# Designing an antibody against a dodecin domain-containing protein

A glutamate sits on a helix of our target, a dodecin domain-containing protein, where both chains of an antibody Fv reach it. Beside the helix, a set of strands offers aromatic side chains and accessible backbone. Every structure and binding outcome here is computed, not measured.

Target sequence: MPQKTESFSSRHFSQSNPAGPGQDDVPALLRRVADSIEELGQVWIQDLVLHNEVTADGDWFSVTVYFREESE

Starting antibody: VH: QVQLVQSGAEVKKPGASVKVSCKASGYTFTQYFMNWVRQAPGQGLEWMGEIYPGNGDTYYDEKFQGRVTMTRDTSISTAYMELSRLRSDDTAVYYCARYGYDWGKNSYYWGQGTTVTVSS VL: DIQMTQSPSFLSASVGDRVTITCRASQSIYKLLAWYQQKPEKAPKRLIYKASSLLSGVPSRFSGSGSGTEFTLTISSLQPEDFATYYCQQYYSWPRTFGQGTKLEIK

Predicted starting complex, target first:
């Protein structure tokens, strides 16, 4: 895959807390997502979407981060 | 409790391929980027590429384009790095590594390394 | 590609010394730099990320500073277990790149 050939190609990743106790802890999830974004480096963040899935153990949140590489 | 356990040492001839595995445990495999880094004898660290196991997206250093393929099998929490058309200067220790931020703690985890020797 | 240049390549020091290792980037990488320690026959260990943030369990005698193109790793009082090779790494852009390493030896 080229590192910079398509300047505006959208990419994404998705994260959630581990299932079970603490799965509904949005502040903890957001801190982990922030760390993941920082590790990406120089990117344009296009969107962050918080999702909730209701499971047998309650709400289970995830965040999907949509981004592109910076095209300088 | 996070562990990355790599496959055993390999001896290969020039022109062959090698596929190194990295089995993850103790965390949600699909939610952290996995890096591959190699180190030739007596040399420094060389970043090869990375994969996001959740969707299979890869980023390779251009010097390995066409020879490296990084994949994963999410059903067994295992990442793979395959290097083809091996040359003697591909002799190195190959590491998988991932970073994390869990419950307010930052950590960075490495596999134990896999020695690949390419010789006639 | 962003080139990372470390200096010195070799450093000889005594237990208790203050040592400083520098890393220069060929272009600005903001603060997106990490430091690693590697002992012989072992996998590396990340000490510092984001130029100055210590990972959990890393002794407070390690510190990092810098931004833009110049960065330093400082060990305030060298301990016997600190004799190792140290690498910087930028993660500002792909491909990620390491410096060539600084071997720290006991005097």
């Amino acid at each position: 895959m080229p590192q910079k050939t398509e300047s505006f190609s959208s990419r994404h990743f998705s994260q959630s807390n581990p299932a079970g106790p603490g799965q509904d802890d949005v502040p903890a999830l957001l801190r982990r997502v922030a760390d993941s974004i920082e590790e990406l480096g120089q990117v344009w963040i296009q969107d962050l979407v918080l999702h909730n899935e209701v499971t047998a153990d309650g709400d289970w949140f995830s965040v999907t981060v949509y981004f592109r590489e910076e095209s300088e | 409790q996070v562990q990355l356990v790599q496959s055993g040492a390999e001896v290969k001839k020039p022109g062959a391929s090698v596929k190194v595995s990295c089995k993850a445990s103790g965390y949600t495999f699909t939610q952290y980027f996995m890096n591959w880094v190699r180190q030739a004898p007596g040399q420094g660290l060389e970043w090869m590429g990375e994969i996001y196991p959740g969707n299979g997206d890869t980023y390779y250093d251009e010097k390995f384009q066409g020879r490296v393929t990084m994949t994963r099998d999410t059903s067994i929490s295992t990442a793979y790095m395959e290097l083809s058309r091996l040359r003697s200067d591909d002799t190195a220790v190959y590491y998988c590594a991932r970073y994390g931020y869990d419950w307010g703690k930052n950590s960075y985890y490495w596999g134990q390394g896999t020695t690949v020797t390419v010789s006639s | 590609d962003i080139q990372m240049t470390q200096s010195p390549s070799f450093l000889s020091a005594s237990v208790g010394d203050r040592v400083t290792i520098t890393c220069r980037a060929s272009q600005s990488i903001y603060k997106l730099l990490a430091w690693y320690q590697q002992k012989p026959e072992k996998a590396p260990k990340r000490l510092i990320y984001k130029a100055s943030s210590l990972l959990s369990g890393v002794p407070s005698r390690f510190s990092g500073s810098g931004s833009g193109t110049e960065f330093t790793l400082t060990i305030s009082s060298l301990q016997p277990e600190d004799f190792a090779t140290y690498y910087c790494q930028q993660y500002y852009s792909w491909p990620r790149t390491f410096g060539q390493g600084t071997k720290l030896e006991i005097k």

Heavy-chain residues carry the prefix H:, light-chain residues L:, and target residues none, so that glutamate is simply E39. Numbering is sequential along each chain. Each design is built from, and compared with, the best so far: the incumbent.

1. Problem: L:R96 hydrogen-bonds to the backbone of E39 and L40. How does R to I at position L:96 affect the bound state? Solution: It is predicted to be destabilised, and the starting design stays. The variant has no reliable pose, but isoleucine's side chain cannot donate hydrogen bonds, so it probably gives up that hold on the backbone.

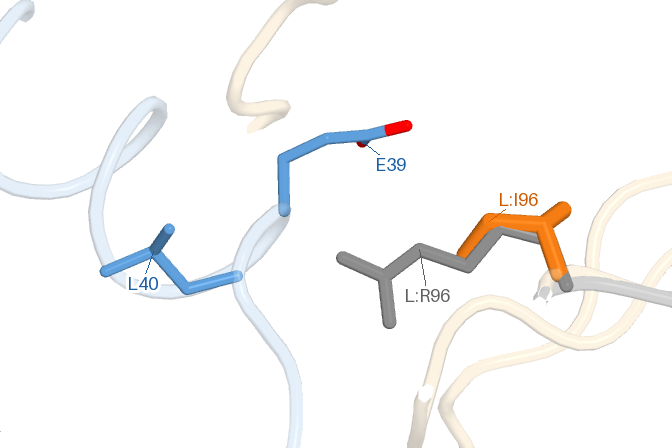
R to I at position L:96, overlaid on the earlier pose near E39 and L40, with the old side chain gray, the new one orange and target residues blue. These views use one predicted model apiece and draw its polar contacts as dashes; the text goes by what most predictions agree on, which may be fewer bonds.

2. Problem: L:Y91 rests against E39. If we change Y to L at position L:91, do we lose affinity? Solution: Yes, predicted affinity falls. No trustworthy pose emerges, though leucine may be a poor substitute for the broad ring lying against the glutamate.

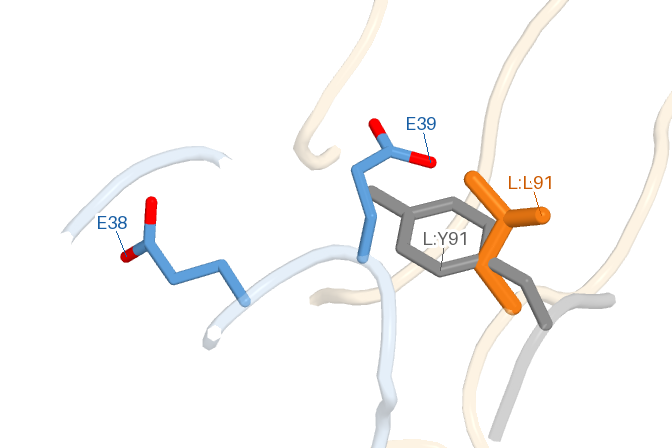
Y to L at position L:91, with E38 and E39.

3. Problem: H:Q31 hydrogen-bonds to Q15, S16 and R32, while L:W94 lies against L40, V43 and E69. Take Q to D at position H:31 with W to I at position L:94: keep, cut, or indifferent? Solution: Cut; modelled binding worsens. Both replacements have less reach, but with two changes and an uncertain pose, neither can take the blame alone.

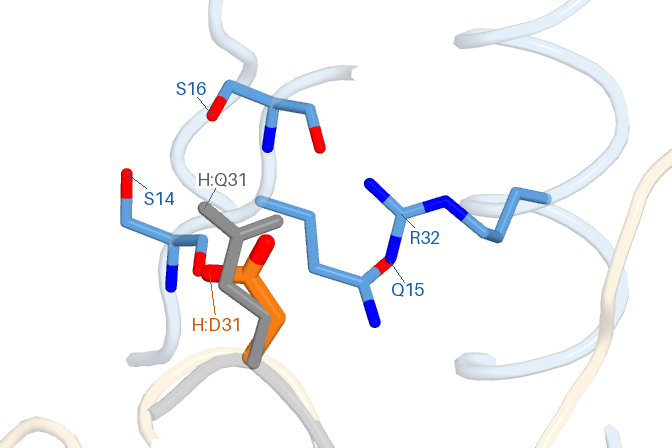
Q to D at position H:31, overlaid on the earlier pose near S14, Q15, S16 and R32.

4. Problem: H:Y99 touches D35 and E39, and L:W94 touches L40, V43 and E69. True or false: Y to N at position H:99 with W to K at position L:94 alters binding very little. Solution: False; predicted binding improves greatly, and this becomes the incumbent. H:N99 hydrogen-bonds to E39, and L:K94 forms a salt bridge with E69 despite the positive R11 nearby. H:E50 gains a salt bridge to R11 while approaching the like-charged E69, and H:N55 and H:Y59 lose hydrogen bonds. Better charge pairing may explain the gain, although neither change is isolated.

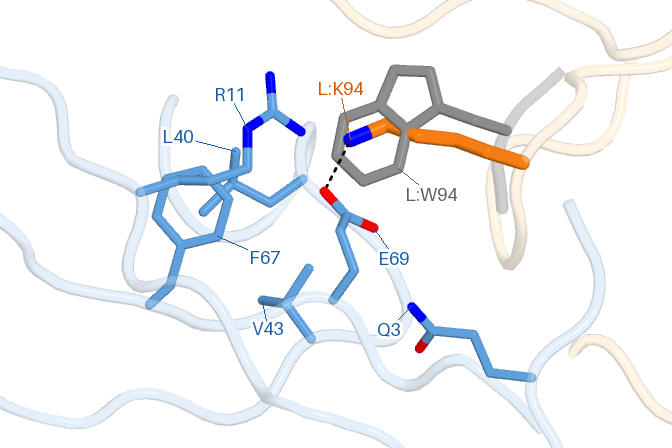
W to K at position L:94, with R11, L40, V43, F67 and E69.

5. Problem: H:F33 nestles against F13, L40 and F67. Does the variant with F to V at position H:33 retain less affinity? Solution: Yes, it is predicted to retain far less. Its pose is unresolved, but valine is probably too small to cover this hydrophobic patch between strands and helix.

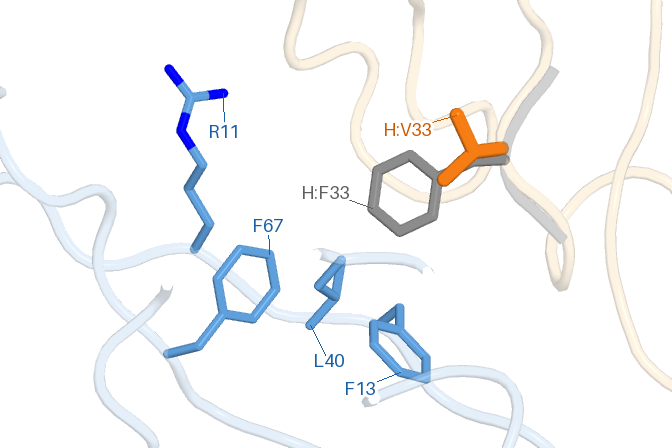
F to V at position H:33, with R11, F13, L40 and F67.

6. Problem: H:N99 hydrogen-bonds to E39, and L:L32 sits against G41. Is the interaction likely to be reinforced by N to Y at position H:99 with L to Y at position L:32? Solution: Yes, reinforcement is predicted, and both changes enter the incumbent. The restored H:Y99 contacts S36 and E39, while L:Y32 covers G41. Flat rings may fit these surfaces well, especially over a glycine, but either change could be responsible.

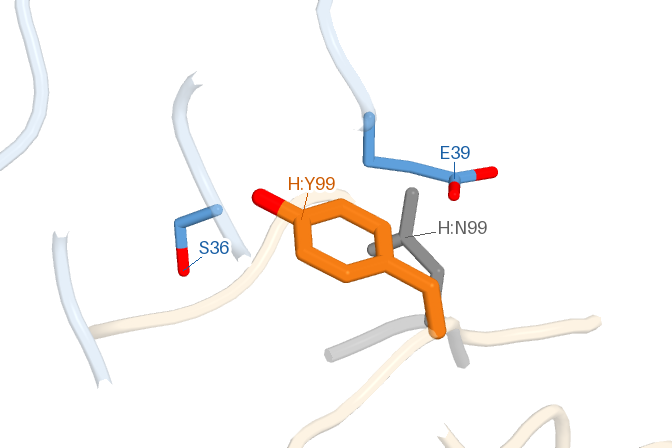
N to Y at position H:99, with S36 and E39.

7. Problem: H:Y99 now spans S36 and E39. What does Y to L at position H:99 do to the bound state? Solution: The modelled complex is destabilised, so tyrosine stays. Leucine still touches E39 but misses S36. It probably offers too little reach or polarity for this polar stretch of helix.

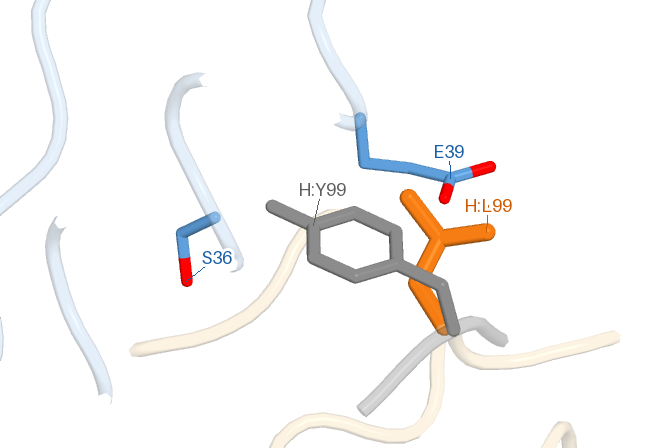
Y to L at position H:99, with S36 and E39.

8. Problem: H:Y108 only grazes E39. If we change Y to F at position H:108, do we lose affinity? Solution: No, predicted affinity is about the same, and the incumbent stands. Phenylalanine grazes E39 too, suggesting that the hydroxyl contributes little. A new hydrogen bond from H:N106 to D35 brings no evident benefit.

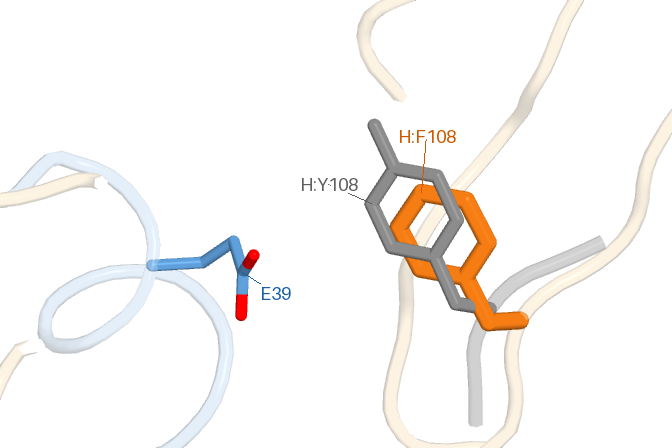
Y to F at position H:108, with E39.

9. Problem: H:N55 brushes the target's H12, and L:K50 forms a salt bridge with E38. What is the call on N to P at position H:55 with K to H at position L:50: keep, cut, or indifferent? Solution: Cut; computed binding worsens. L:H50 and L:Y91 hydrogen-bond to E38, but the salt bridge is gone. Proline makes no lasting contact, and heavy-chain packing against R11, F67 and E69 thins out. The cost could come from lost charge, a constrained loop, or both.

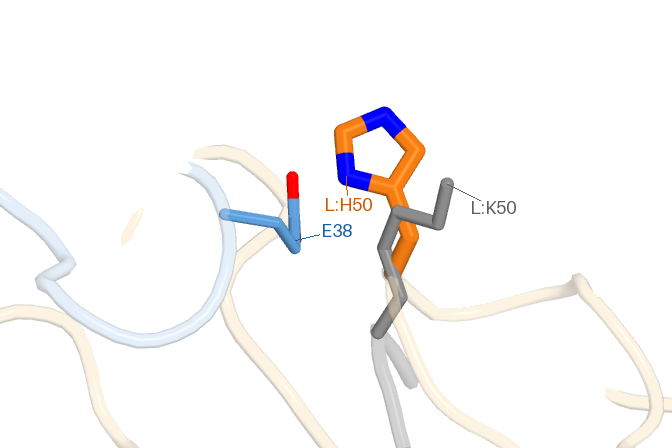
K to H at position L:50, with E38.

10. Problem: H:Y52 leans on F13 and hydrogen-bonds to the backbone of S14. True or false: Y to R at position H:52 makes little difference to binding. Solution: False; predicted binding deteriorates sharply. There is no dependable pose to inspect. Arginine plausibly fails to replace the aromatic packing, and it may bring positive charge too close to R11.

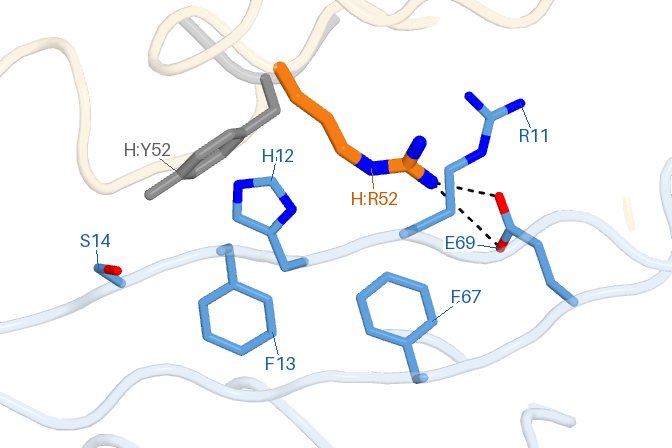
Y to R at position H:52, with target residues R11, H12, F13 and S14.

11. Problem: H:N55 skims the target's H12, while H:Y101 lies across R32 and D35. Does N to Q at position H:55 with Y to G at position H:101 leave less affinity? Solution: Yes, less is predicted, and the pair is dropped. H:Q55 gains packing and a hydrogen bond with H12, but H:G101 scarcely reaches the helix. Removing that side chain may cost more than the glutamine returns.

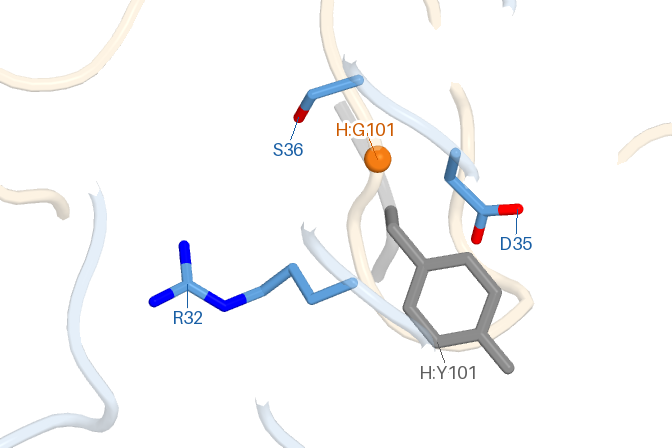
Y to G at position H:101, with R32, D35 and S36.

12. Problem: H:Q31 hydrogen-bonds to Q15 and S16, and L:K94 pairs with E69. Is Q to H at position H:31 with K to Q at position L:94 likely to reinforce the interaction? Solution: No, it is predicted to be severely undermined. H:H31 keeps the backbone bond to Q15 but no longer hydrogen-bonds to S16, and L:Q94 hardly touches E69. H:Y59, H:Y99 and L:Y92 also shed contacts. Losing polar anchors on both chains may explain the size of the drop.

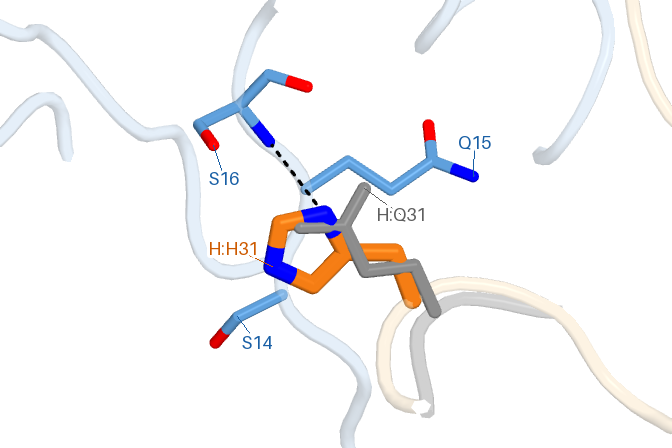
Q to H at position H:31, with S14, Q15 and S16.

13. Problem: H:Y101 contacts R32 and D35. How would you describe the effect of Y to N at position H:101 on the bound state? Solution: Its computed stability is essentially unaltered, so the incumbent remains. Asparagine touches both residues and adds a hydrogen bond to D35. A ring appears unnecessary here, provided the side chain still meets the helix.

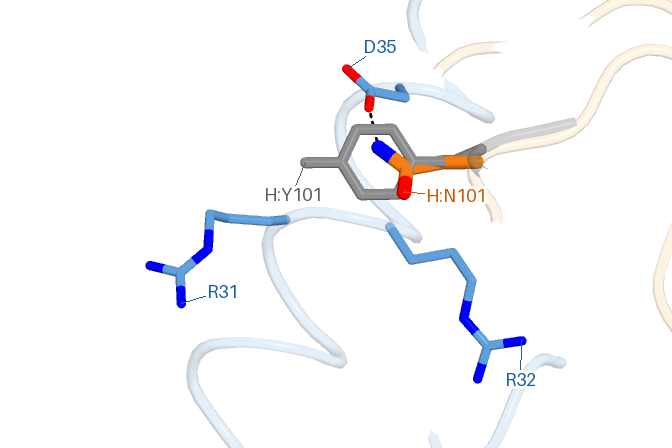
Y to N at position H:101, with R31, R32 and D35.

14. Problem: H:N106 just reaches D35, and L:K94 has its salt bridge to E69. Do we lose affinity with N to P at position H:106 and K to Y at position L:94? Solution: Yes, modelled affinity falls. H:P106 settles against D35 and L:Y94 against E69, while H:Y99 and L:Y32 gain helix contacts. These additions may not repay the lost salt bridge, though proline could carry a cost of its own.

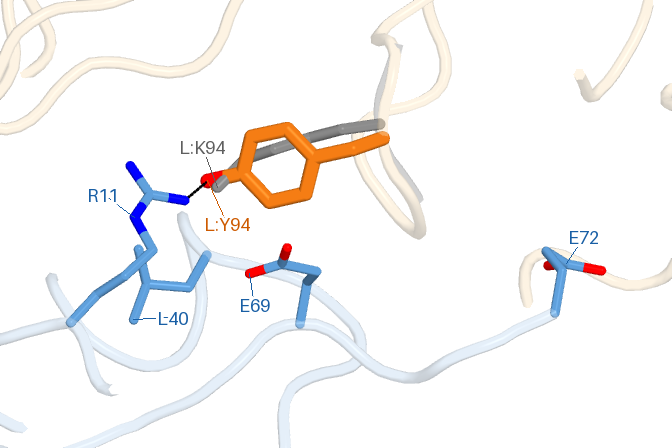
K to Y at position L:94, with R11, L40, E69 and E72.

15. Problem: L:Y30 has no consistent contact with the target. Give me a call on Y to N at position L:30: keep, cut, or indifferent? Solution: Keep; predicted binding improves, making this the incumbent. Asparagine has no consistent contact either, and L:Y92 loses a hydrogen bond to Q42 while keeping their backbone pairing. The contacts do not explain this gain.

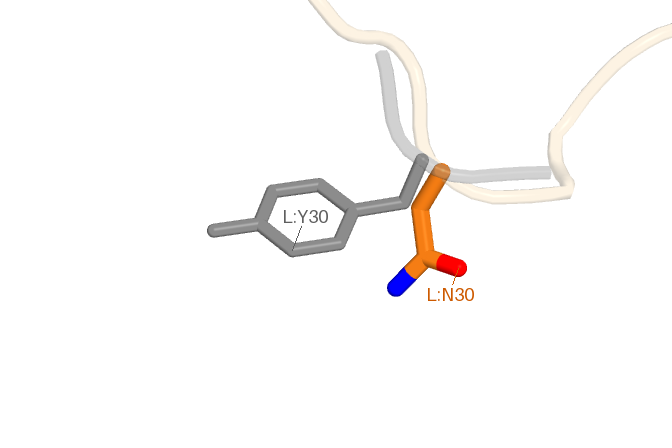
Y to N at position L:30, with no target residue near enough to draw.

16. Problem: L:Y32 covers G41. True or false: Y to H at position L:32 shifts binding very little. Solution: True, as far as the prediction goes, and tyrosine stays. Histidine still covers G41 and hydrogen-bonds to E38, which L:Y49 and L:Y91 now also contact. However, L:K50 loses its salt bridge and H:F33 its contact with L40, so gains and losses may cancel.

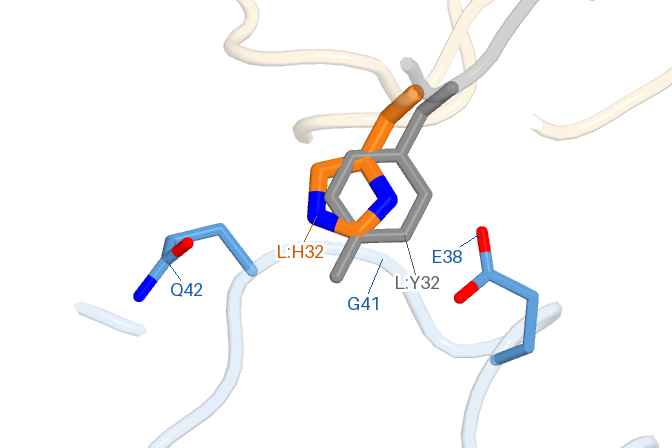
Y to H at position L:32, with E38, G41 and Q42.

Design 15 is the best of the series and is predicted to bind far better than the start. It carries Y to N at position L:30, L to Y at position L:32 and W to K at position L:94.

Final antibody: VH: QVQLVQSGAEVKKPGASVKVSCKASGYTFTQYFMNWVRQAPGQGLEWMGEIYPGNGDTYYDEKFQGRVTMTRDTSISTAYMELSRLRSDDTAVYYCARYGYDWGKNSYYWGQGTTVTVSS VL: DIQMTQSPSFLSASVGDRVTITCRASQSINKYLAWYQQKPEKAPKRLIYKASSLLSGVPSRFSGSGSGTEFTLTISSLQPEDFATYYCQQYYSKPRTFGQGTKLEIK

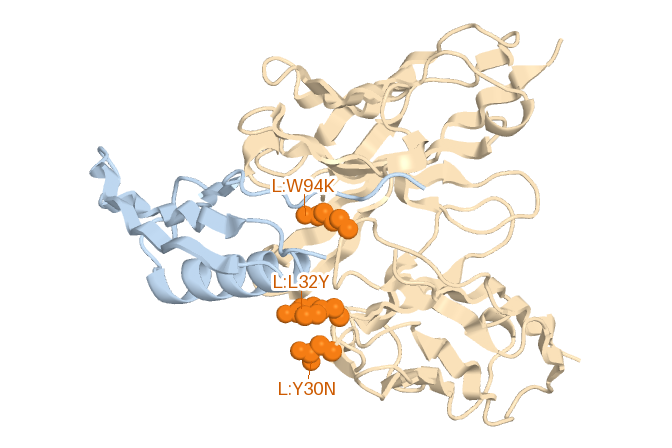
The final complex, with the target pale blue, the antibody pale orange and side chains that differ from the start as orange spheres.

So what does this target want? Along the strands, the predictions favor aromatic rings at H:33 and H:52 around F13, with glutamine at H:31 hydrogen-bonding to Q15 and S16. Around E39, they favor tyrosines at H:99 and L:91 and arginine at L:96 to hold the backbone, while L:R46, never varied, supplies a salt bridge. They also lean towards lysines at L:50 and L:94, facing E38 and E69, although the evidence for these and for H:31 comes only from paired changes.

There is latitude elsewhere: asparagine at H:101, phenylalanine at H:108 and histidine at L:32 each leave predicted binding about level. Away from the contacts, asparagine is favored over tyrosine at L:30. The predictions argue against swapping the central rings for aliphatic or charged side chains, and against designs that neutralise the light chain's positive anchors or strip H:101 down to glycine.